Engineer: How does a helical minibinder cover a site where greasy methionines and aromatic rings lie among acidic side chains and exposed loop backbone? The target is a bacterial putative zinc ribbon domain-containing protein, possibly just one domain of it.

Target sequence: MEEMTYCQSCGMPLTSGTHGTEHDGSQNKEYCLYCYKHGAFVDDHTMEEMIAISLTHMKEAGILEEQGKTEEEALAFMNDFFPELKRWKKSS

Starting binder: NKKKRFIRKLLKIFREFRRDLNENDDPEEVFEEAFERLQEFFEEVREELEEEEEEEDEEVLRKLWYMMQYFAIYYHMYLKKKKKKQ

Predicted complex (target, then binder):
Amino acid sequence: MEEMTYCQSCGMPLTSGTHGTEHDGSQNKEYCLYCYKHGAFVDDHTMEEMIAISLTHMKEAGILEEQGKTEEEALAFMNDFFPELKRWKKSS
Amino acid sequence: NKKKRFIRKLLKIFREFRRDLNENDDPEEVFEEAFERLQEFFEEVREELEEEEEEEDEEVLRKLWYMMQYFAIYYHMYLKKKKKKQ
Repeated sequence: MEEMTYCQSCGMPLTSGTHGTEHDGSQNKEYCLYCYKHGAFVDDHTMEEMIAISLTHMKEAGILEEQGKTEEEALAFMNDFFPELKRWKKSS
Repeated sequence: NKKKRFIRKLLKIFREFRRDLNENDDPEEVFEEAFERLQEFFEEVREELEEEEEEEDEEVLRKLWYMMQYFAIYYHMYLKKKKKKQ
């Protein structure tokens, strides 16, 4: 039943231990601790670079093989998923 | 070593998740249980690594983070399909 809040930069579910921090150290409610620290994004990657880095780590760890996914399938999921996140949405 | 132990535990959670999805009539419950297991796992790893505070620990946490990202994306896509059916 419970709805989950997701990091708007990388898509990880946000829990009490995974929130990023604001400038004053308080909890950020939209981004996770690996994406957002001290009121700023930790990295300056493009969406495409973030996807490529994520894919590389998943592949190196063996998660794609364990789940029976090809690199191409995982890439397709990410290309469909990431543009919906606030960090990567195009402003108009 | 600890990195291999953590990776092995994480892959076990993903293996059980894949199996449970194939065998259960209630996929929403399977997703929720797997998410809870992943949250508990990540917190256990963070606590263990903070106690030892080795330089390799940051790289281990970052790699585990990206491996867990796979689950989050898959779950998000599942929820998206469910909302369209309703």

Analyst: It has to shield nonpolar surface from water while leaving polar groups with partners. Every verdict on binding here is a prediction from a modelled interface, so structures and outcomes alike are computed, not measured. Replacements are always in the binder, and each trial is compared with the running best, initially the starting design.

Engineer: Give me a call on Gln69Tyr/Tyr75Val: keep, cut, or indifferent?

Analyst: Cut; predicted binding worsens sharply. In the binder's third helix, Gln69 hydrogen-bonds to target Ser54 and the backbone of target Cys10, while Tyr75 rests on target Met4. The variant has no reliable placement. A bulky ring may not fit where the amide did, though either replacement could be responsible.

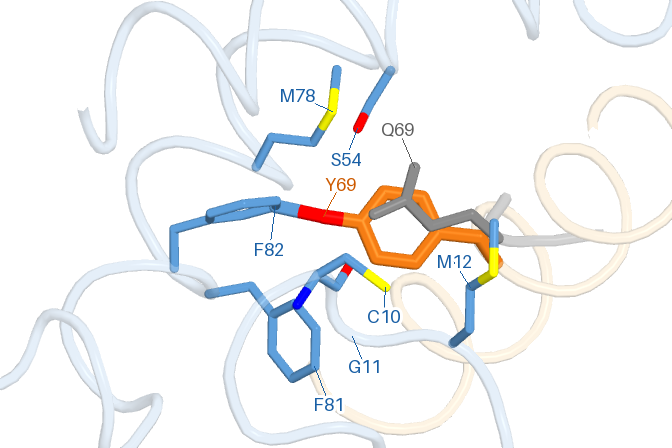
Gln69Tyr near target Cys10, Met12 and Ser54, with the old side chain gray, the new one orange and target residues blue. In every panel, a dashed line is a polar contact in that particular model; the text counts only contacts that most of the models share.

Engineer: How does binding shift, if at all, with Arg15Gln/Phe35Tyr/Tyr75His/Lys80Tyr?

Analyst: It isn't predicted to shift much. The binder gives up salt bridges from Arg15 to target Glu66 and from Lys80 to target Glu84. Its new Tyr35 hydrogen-bonds to the target's Leu14 backbone, and His75 to target Tyr6, so gains may offset losses. The starting design stays.

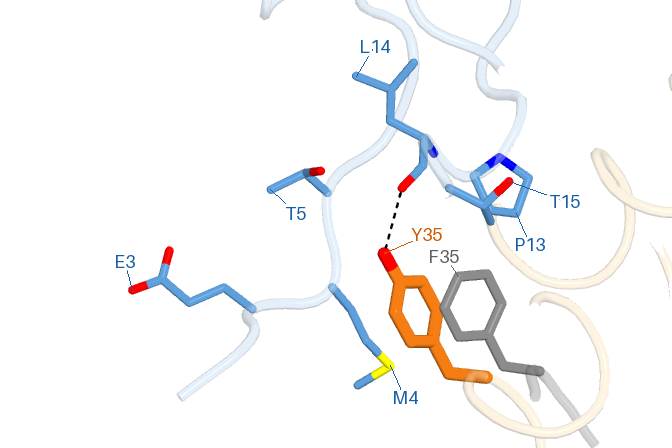
Phe35Tyr beside target Met4, Pro13, Leu14 and Thr15.

Engineer: What happens to binding in the Phe14Ile/Phe42His/Gln69Tyr variant?

Analyst: It likely goes down a long way, and the model cannot settle on a complex. Binder Phe14 had covered target Ile63 and Gln67, and binder Phe42 had met target Tyr34. Both trials containing Gln69Tyr fare badly, which casts suspicion on losing that hydrogen-bonding amide without isolating it.

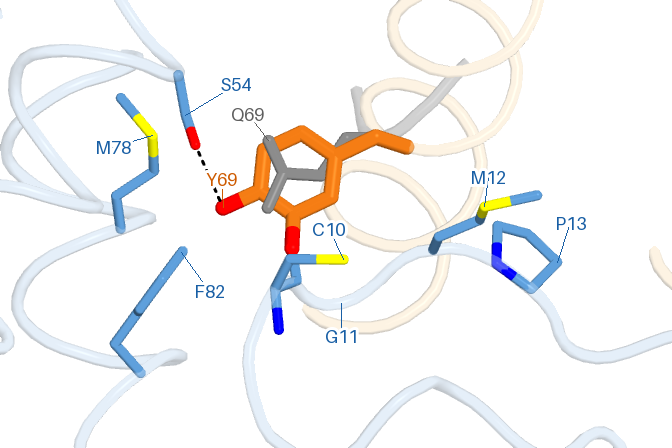
Gln69Tyr among target Cys10, Gly11, Ser54 and Phe82.

Engineer: Evaluate how Trp65His/Tyr70Leu affects this binder compared with the running best.

Analyst: It probably matches the reference. Both third-helix side chains shrink. Binder His65 retains target Cys10, Met12 and Tyr34 but loses Cys32. Binder Leu70 retains target Ile63 and Gln67 but loses Met58, Leu64 and Lys69. This design seems to tolerate the thinner coverage, but the pair isn't adopted.

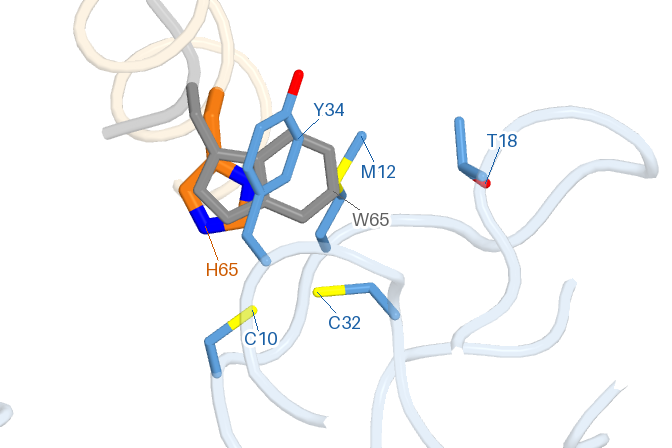
Trp65His beside target Cys10, Met12, Cys32 and Tyr34.

Engineer: Claim: Phe35Val/Trp65Tyr/His76Tyr/Lys80Asn is a better binder than the running best. Agree or disagree?

Analyst: Disagree; it's predicted to be about equal. Binder Tyr65 reaches the same target residues as tryptophan, and Tyr76 hydrogen-bonds to the target's Asp80 backbone. Meanwhile, binder Val35 falls short of target Met4 and Pro13, and Asn80 makes no salt bridge. The changes may cancel.

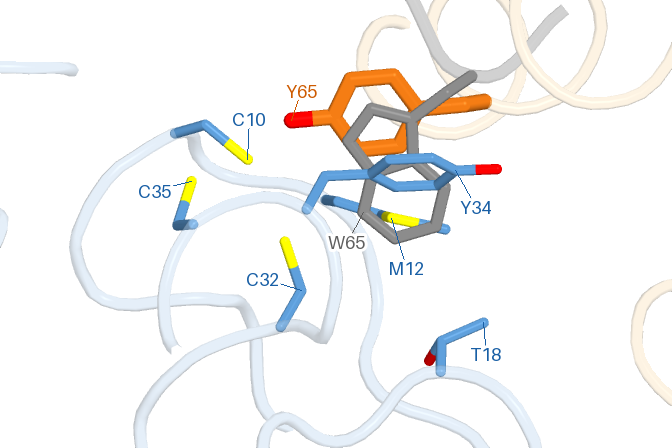
Trp65Tyr beside target Cys10, Met12, Cys32 and Tyr34.

Engineer: Keep, cut, or indifferent on Glu43Asp/Leu61Ile?

Analyst: Indifferent; predicted binding is flat. Neither acid at binder position 43 holds a lasting contact here. Binder Ile61 sits against target Tyr34, which leucine only grazed, but binder Phe42 loses that same ring, so one nonpolar contact may simply replace another.

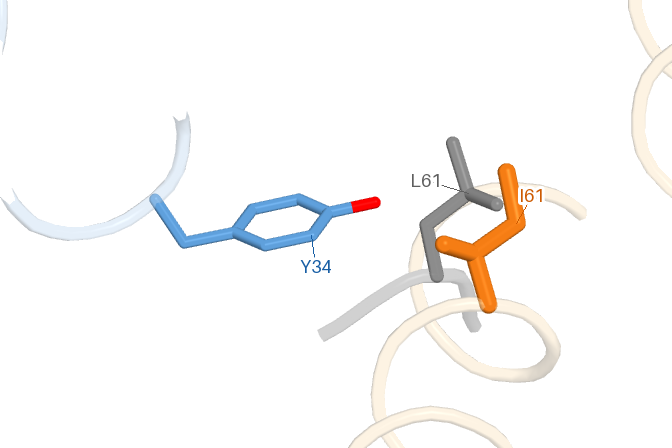
Leu61Ile next to target Tyr34.

Engineer: Can you tell me whether binding shifts with Trp65Leu/Met77His?

Analyst: It doesn't shift appreciably in the prediction. Binder Leu65 keeps target Met12 and Tyr34, trading the two cysteines for Thr18. Binder position 77 moves from target Asp80 to target Phe77. Position 65 apparently needs no aromatic ring to cover this patch. The starting design remains the running best.

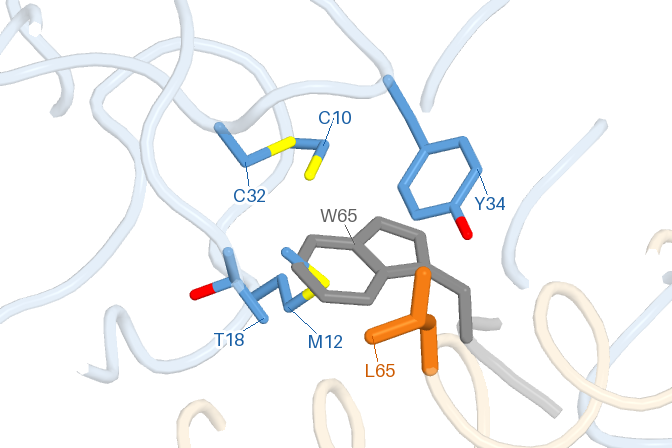
Trp65Leu near target Met12, Thr18 and Tyr34.

Engineer: What happens to binding with Lys63Leu/Tyr74Leu?

Analyst: It likely goes up, making this the running best. In the third helix, binder Lys63 only brushed target His57 and Glu60, whereas leucine lies against both and Ala61. A branched hydrocarbon plausibly covers that helical surface better than a flexible, charged chain. Binder position 74 stays marginal, and binder Lys3 gains a salt bridge to target Glu60. The two replacements share the credit.

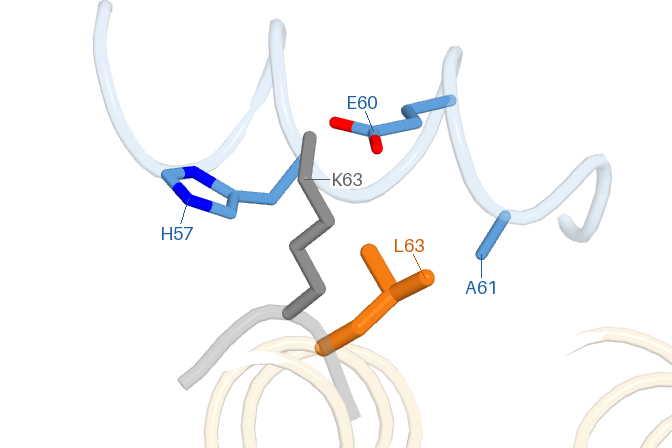
Lys63Leu against target His57, Glu60 and Ala61.

Engineer: Evaluate Glu28Asp/Arg62Lys/Tyr66Ala/Met77Val against the running best.

Analyst: It probably outperforms the reference, and all four carry forward. Binder Lys62 meets target His57 and pairs with Glu60, where arginine made only a glancing contact. Binder position 66 goes from a ring on target Ser54 and His57 to a methyl on His57 and Met58, perhaps letting the helices sit closer. Binder Val77 keeps target Phe77, Asp28 stays clear, and the unchanged Tyr70 gains a hydrogen bond to target Gln67. No single cause is isolated.

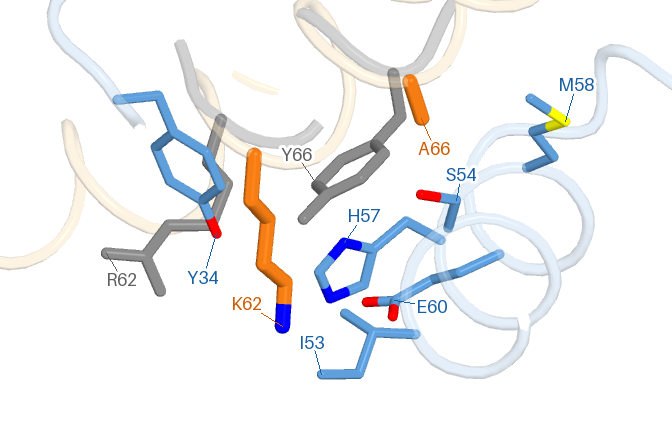
Tyr66Ala and Arg62Lys near target Ser54, His57, Met58 and Glu60.

Engineer: Claim: Phe14Met/Trp65His binds better than the running best. Agree or disagree?

Analyst: Disagree; the prediction is about equal, so neither is taken up. In the first helix, binder Met14 preserves phenylalanine's contacts with target Ile63 and Gln67, including the backbone hydrogen bond. Binder His65 keeps target Met12 and Tyr34, exchanging Cys32 and Leu33 for Cys10. Similar coverage may explain the tie.

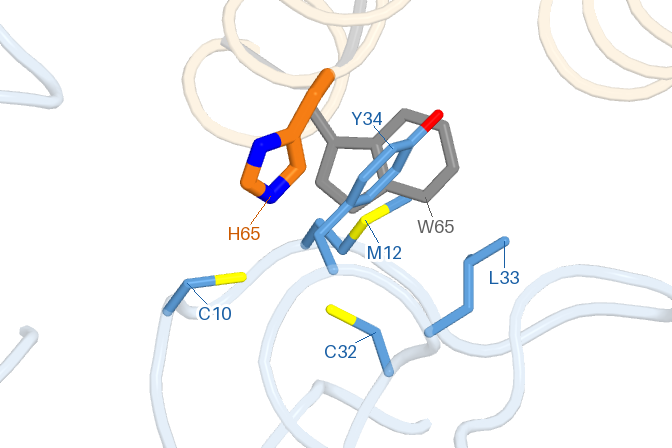
Trp65His among target Cys10, Met12, Leu33 and Tyr34.

Engineer: Give me a call on Phe35His/Ala72Arg.

Analyst: Keep; predicted binding improves, and both join the running best. Binder Ala72 touched target Tyr6 and Pro13. Arginine also reaches target Met4, Gly11 and Phe81, and hydrogen-bonds to Tyr6. Its long chain can cover nonpolar surface while its tip finds a polar partner. Binder His35 retains only target Met4, so arginine looks the likelier contributor, though it isn't tested alone.

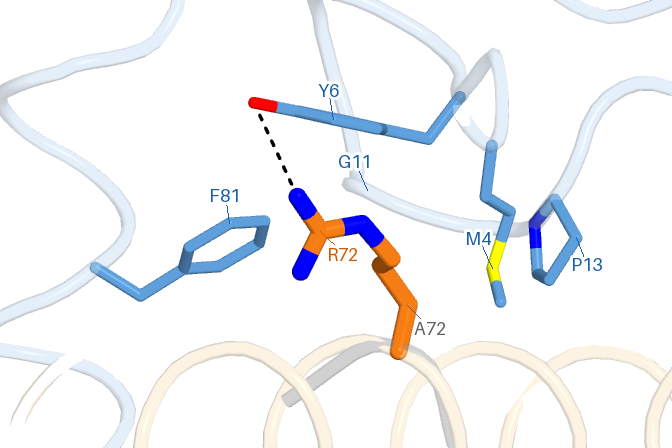
Ala72Arg among target Met4, Tyr6, Gly11, Pro13 and Phe81.

Engineer: How does binding shift, if at all, with Trp65His/Tyr70Leu on the current design?

Analyst: It shifts steeply downward in the prediction, with no dependable bound arrangement. This pair was neutral in the starting design. Binder Tyr70 now hydrogen-bonds to target Gln67 as well as lying against Met58, Ile63, Leu64 and Lys69, so the interface may have come to rely on it. Trp65His has been tolerated more recently, which points toward position 70.

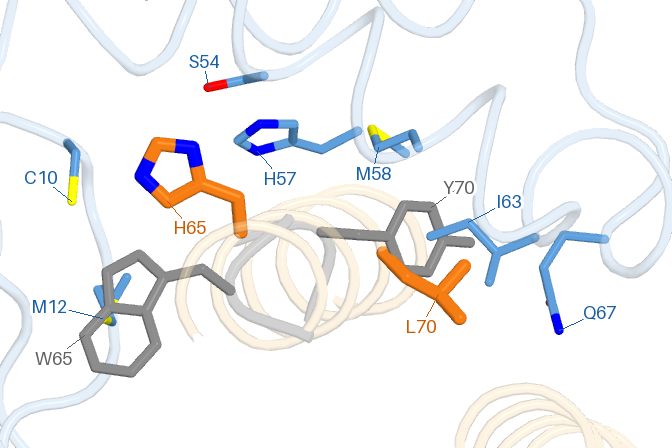
Trp65His and Tyr70Leu near target Cys10, Met12, Met58, Ile63 and Gln67.

Engineer: What happens to binding in the Glu53Gly/Tyr70Leu variant?

Analyst: It likely falls a long way. Binder Leu70 still meets target Met58, Ile63 and Leu64, but loses Lys69 and Gln67, hydrogen bond included. Binder position 53 lies in a loop away from the target, although glycine could loosen that loop. The shared replacement suggests that the evolved interface needs tyrosine's reach and hydroxyl.

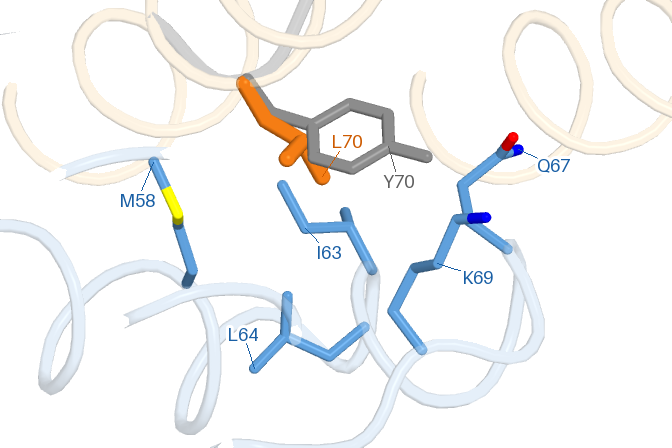
Tyr70Leu among target Met58, Ile63, Leu64, Gln67 and Lys69.

Engineer: Evaluate Glu59His/Ile73Val compared with the running best.

Analyst: It probably matches the reference. Binder Val73 touches target Phe77, Met78 and Phe81 just as isoleucine does, so the extra carbon seems dispensable. Binder His59 adds a hydrogen bond to target Glu60 where glutamate had no contact, without evident benefit. The running best is unchanged.

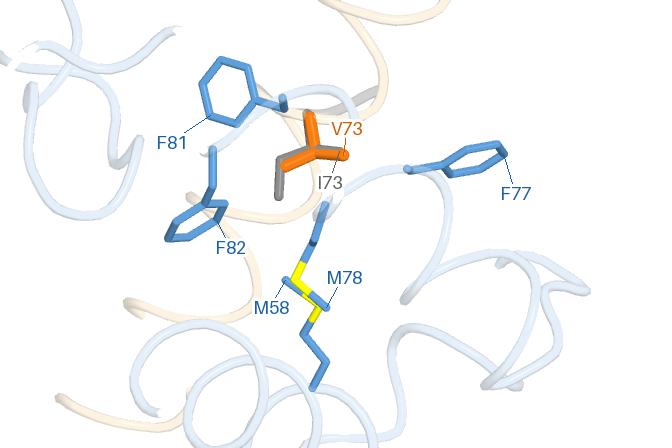
Ile73Val against target Phe77, Met78 and Phe81.

Engineer: Claim: Leu11Ile/Leu61His is a better binder than the running best. Agree or disagree?

Analyst: Disagree; it's predicted to bind worse. Binder Ile11 keeps target Glu66 but loses Ile63, and nearby binder Arg18 loses its salt bridge to target Glu66. Branching closer to the backbone may disturb the first helix's fit. Binder His61 gains a hydrogen bond to target Tyr34, but the pair is still dropped.

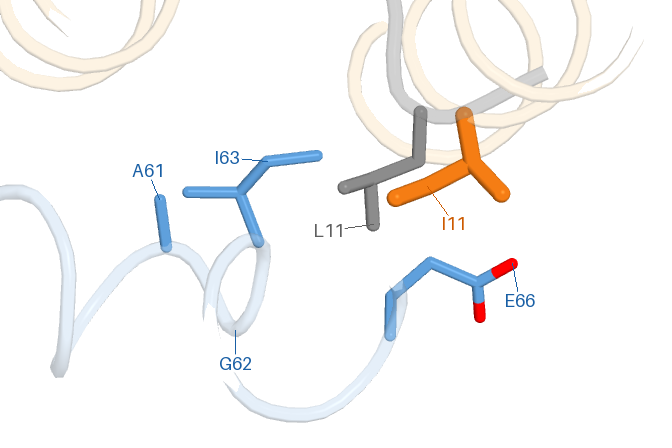
Leu11Ile near target Ala61, Ile63 and Glu66.

Engineer: Keep, cut, or indifferent on Gln39Thr/Trp65His/Ile73Val?

Analyst: Keep; predicted binding improves, and all three carry forward. Binder Thr39 stays on target Thr15, and Val73 keeps isoleucine's partners. Binder His65 holds target Met12 and Tyr34, swapping Thr18 and Cys32 for Cys10. In the second helix, binder Phe42 gains target Met12 and Tyr34, and His35 gains Pro13. Smaller side chains may let that helix settle in. Trp65His and Ile73Val have each appeared in neutral trials, so the gain may come from Thr39 or the combination.

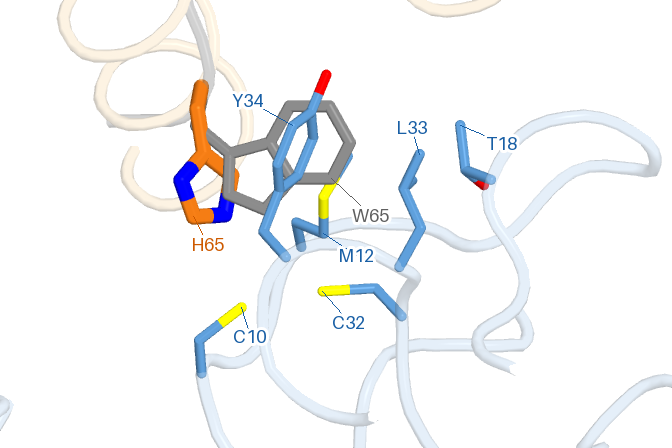
Trp65His near target Cys10, Met12, Thr18 and Tyr34.

Engineer: Does binding shift with Leu11Ala/Ala66Met/Arg72Lys/Lys80Arg?

Analyst: It is predicted to shift far downward, and no trustworthy complex emerges. Binder Ala11 offers less to target Ile63, Met66 could crowd target His57 and Met58, and Lys72 may not reproduce arginine's fit at target Tyr6. The salt bridge from binder Lys80 to target Asp80 could also change. These possibilities can't be separated.

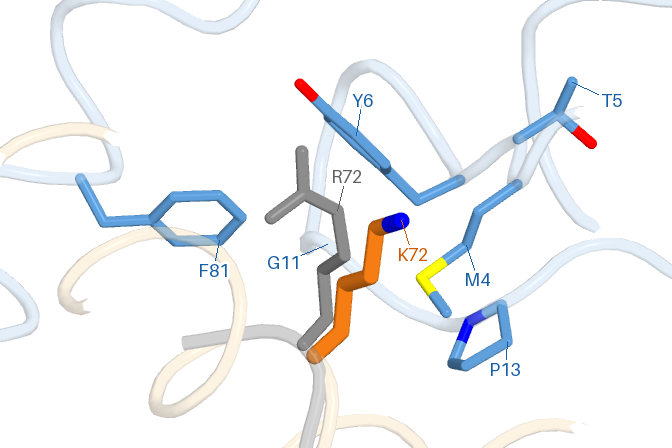
Arg72Lys near target Met4, Tyr6, Pro13 and Phe81.

Engineer: What happens to binding with Phe14Met/Arg46Leu/Tyr75Met?

Analyst: It likely drops sharply. Binder Leu46 cannot make arginine's hydrogen bond to the target's Gly17 backbone. Binder Met14 keeps its predecessor's partners, and Met75 keeps target Met4 while adding Met1, though binder Phe71 loses target Met4 and Leu63 loses target His57. The missing hydrogen bond may matter, but the contacts don't fully explain so large a fall.

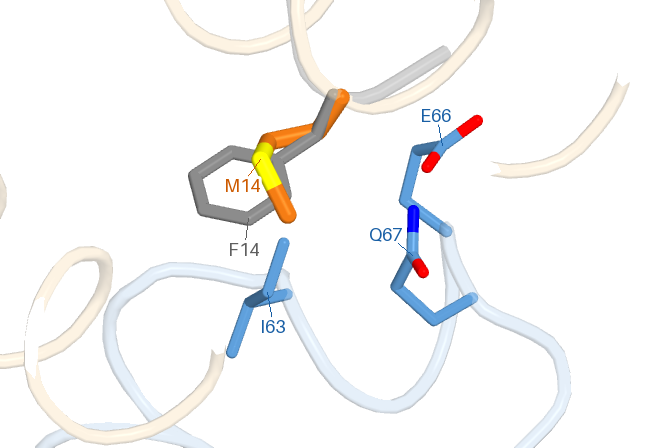
Phe14Met beside target Ile63, Glu66 and Gln67.

Engineer: Evaluate how Phe14Met/Arg15Lys compares with the running best.

Analyst: It probably underperforms the reference. Binder Lys15 still touches target Glu66 but lacks arginine's salt bridge. Binder Met14 keeps target Ile63 and the backbone hydrogen bond, while losing its snug contact with target Gln67. Methionine at 14 and loss of that salt bridge were each tolerated earlier, so the cost may depend on the combination or the surrounding design.

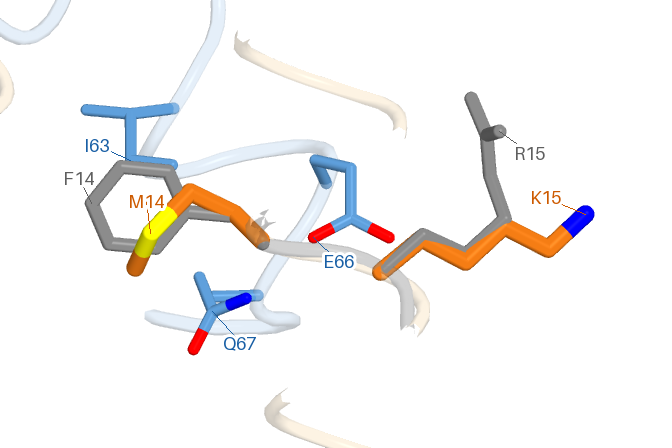
Phe14Met and Arg15Lys beside target Ile63, Glu66 and Gln67.

Engineer: Which design comes out best overall?

Analyst: The one that gained Gln39Thr/Trp65His/Ile73Val, on top of Lys63Leu/Tyr74Leu, Glu28Asp/Arg62Lys/Tyr66Ala/Met77Val and Phe35His/Ala72Arg. It is predicted to bind far better than the start, with a confidently modelled interface.

Final binder: NKKKRFIRKLLKIFREFRRDLNENDDPDEVFEEAHERLTEFFEEVREELEEEEEEEDEEVLKLLHAMMQYFRVLYHVYLKKKKKKQ

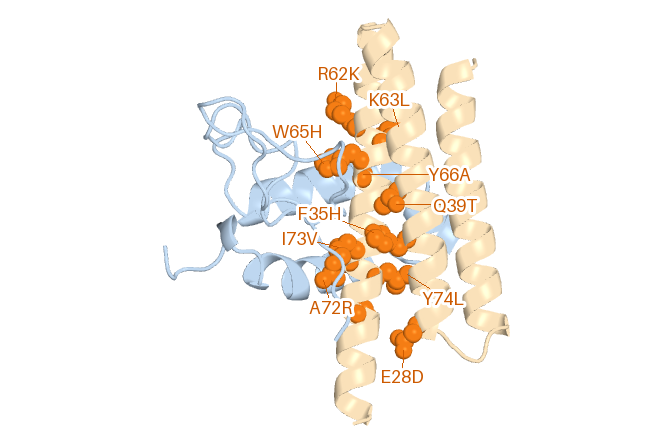
The whole final complex, with the target pale blue, the binder pale orange and side chains that differ from the start as orange spheres.

Engineer: So what does this target want from a binder?

Analyst: The predictions favor a third helix that mixes compact side chains with a few well-placed polar ones. Binder Leu63 and Ala66 suit the target helix around His57, and valine or isoleucine at 73 suits target Phe77, Met78 and Phe81. Binder Gln69 supplies an amide for target Ser54 and the Cys10 backbone. Binder Tyr70 spans the patch around target Ile63 and bonds to Gln67, while Arg72 stretches across target Pro13 and bonds to Tyr6. Position 65 accepts several side chains that cover target Met12 and Tyr34.

On the flanks, they favor binder Leu11 and Phe14 over target Ile63, Arg15 and Arg18 paired with target Glu66, Phe42 against target Tyr34, and Arg46 reaching the target's Gly17 backbone.

They disfavor variants with tyrosine at binder position 69, isoleucine or alanine at 11, leucine at 70 once the interface has developed, or lysine in place of the arginines at 15 and 72. These preferences are inferred from grouped replacements, and a change tolerated in one design can be costly in another.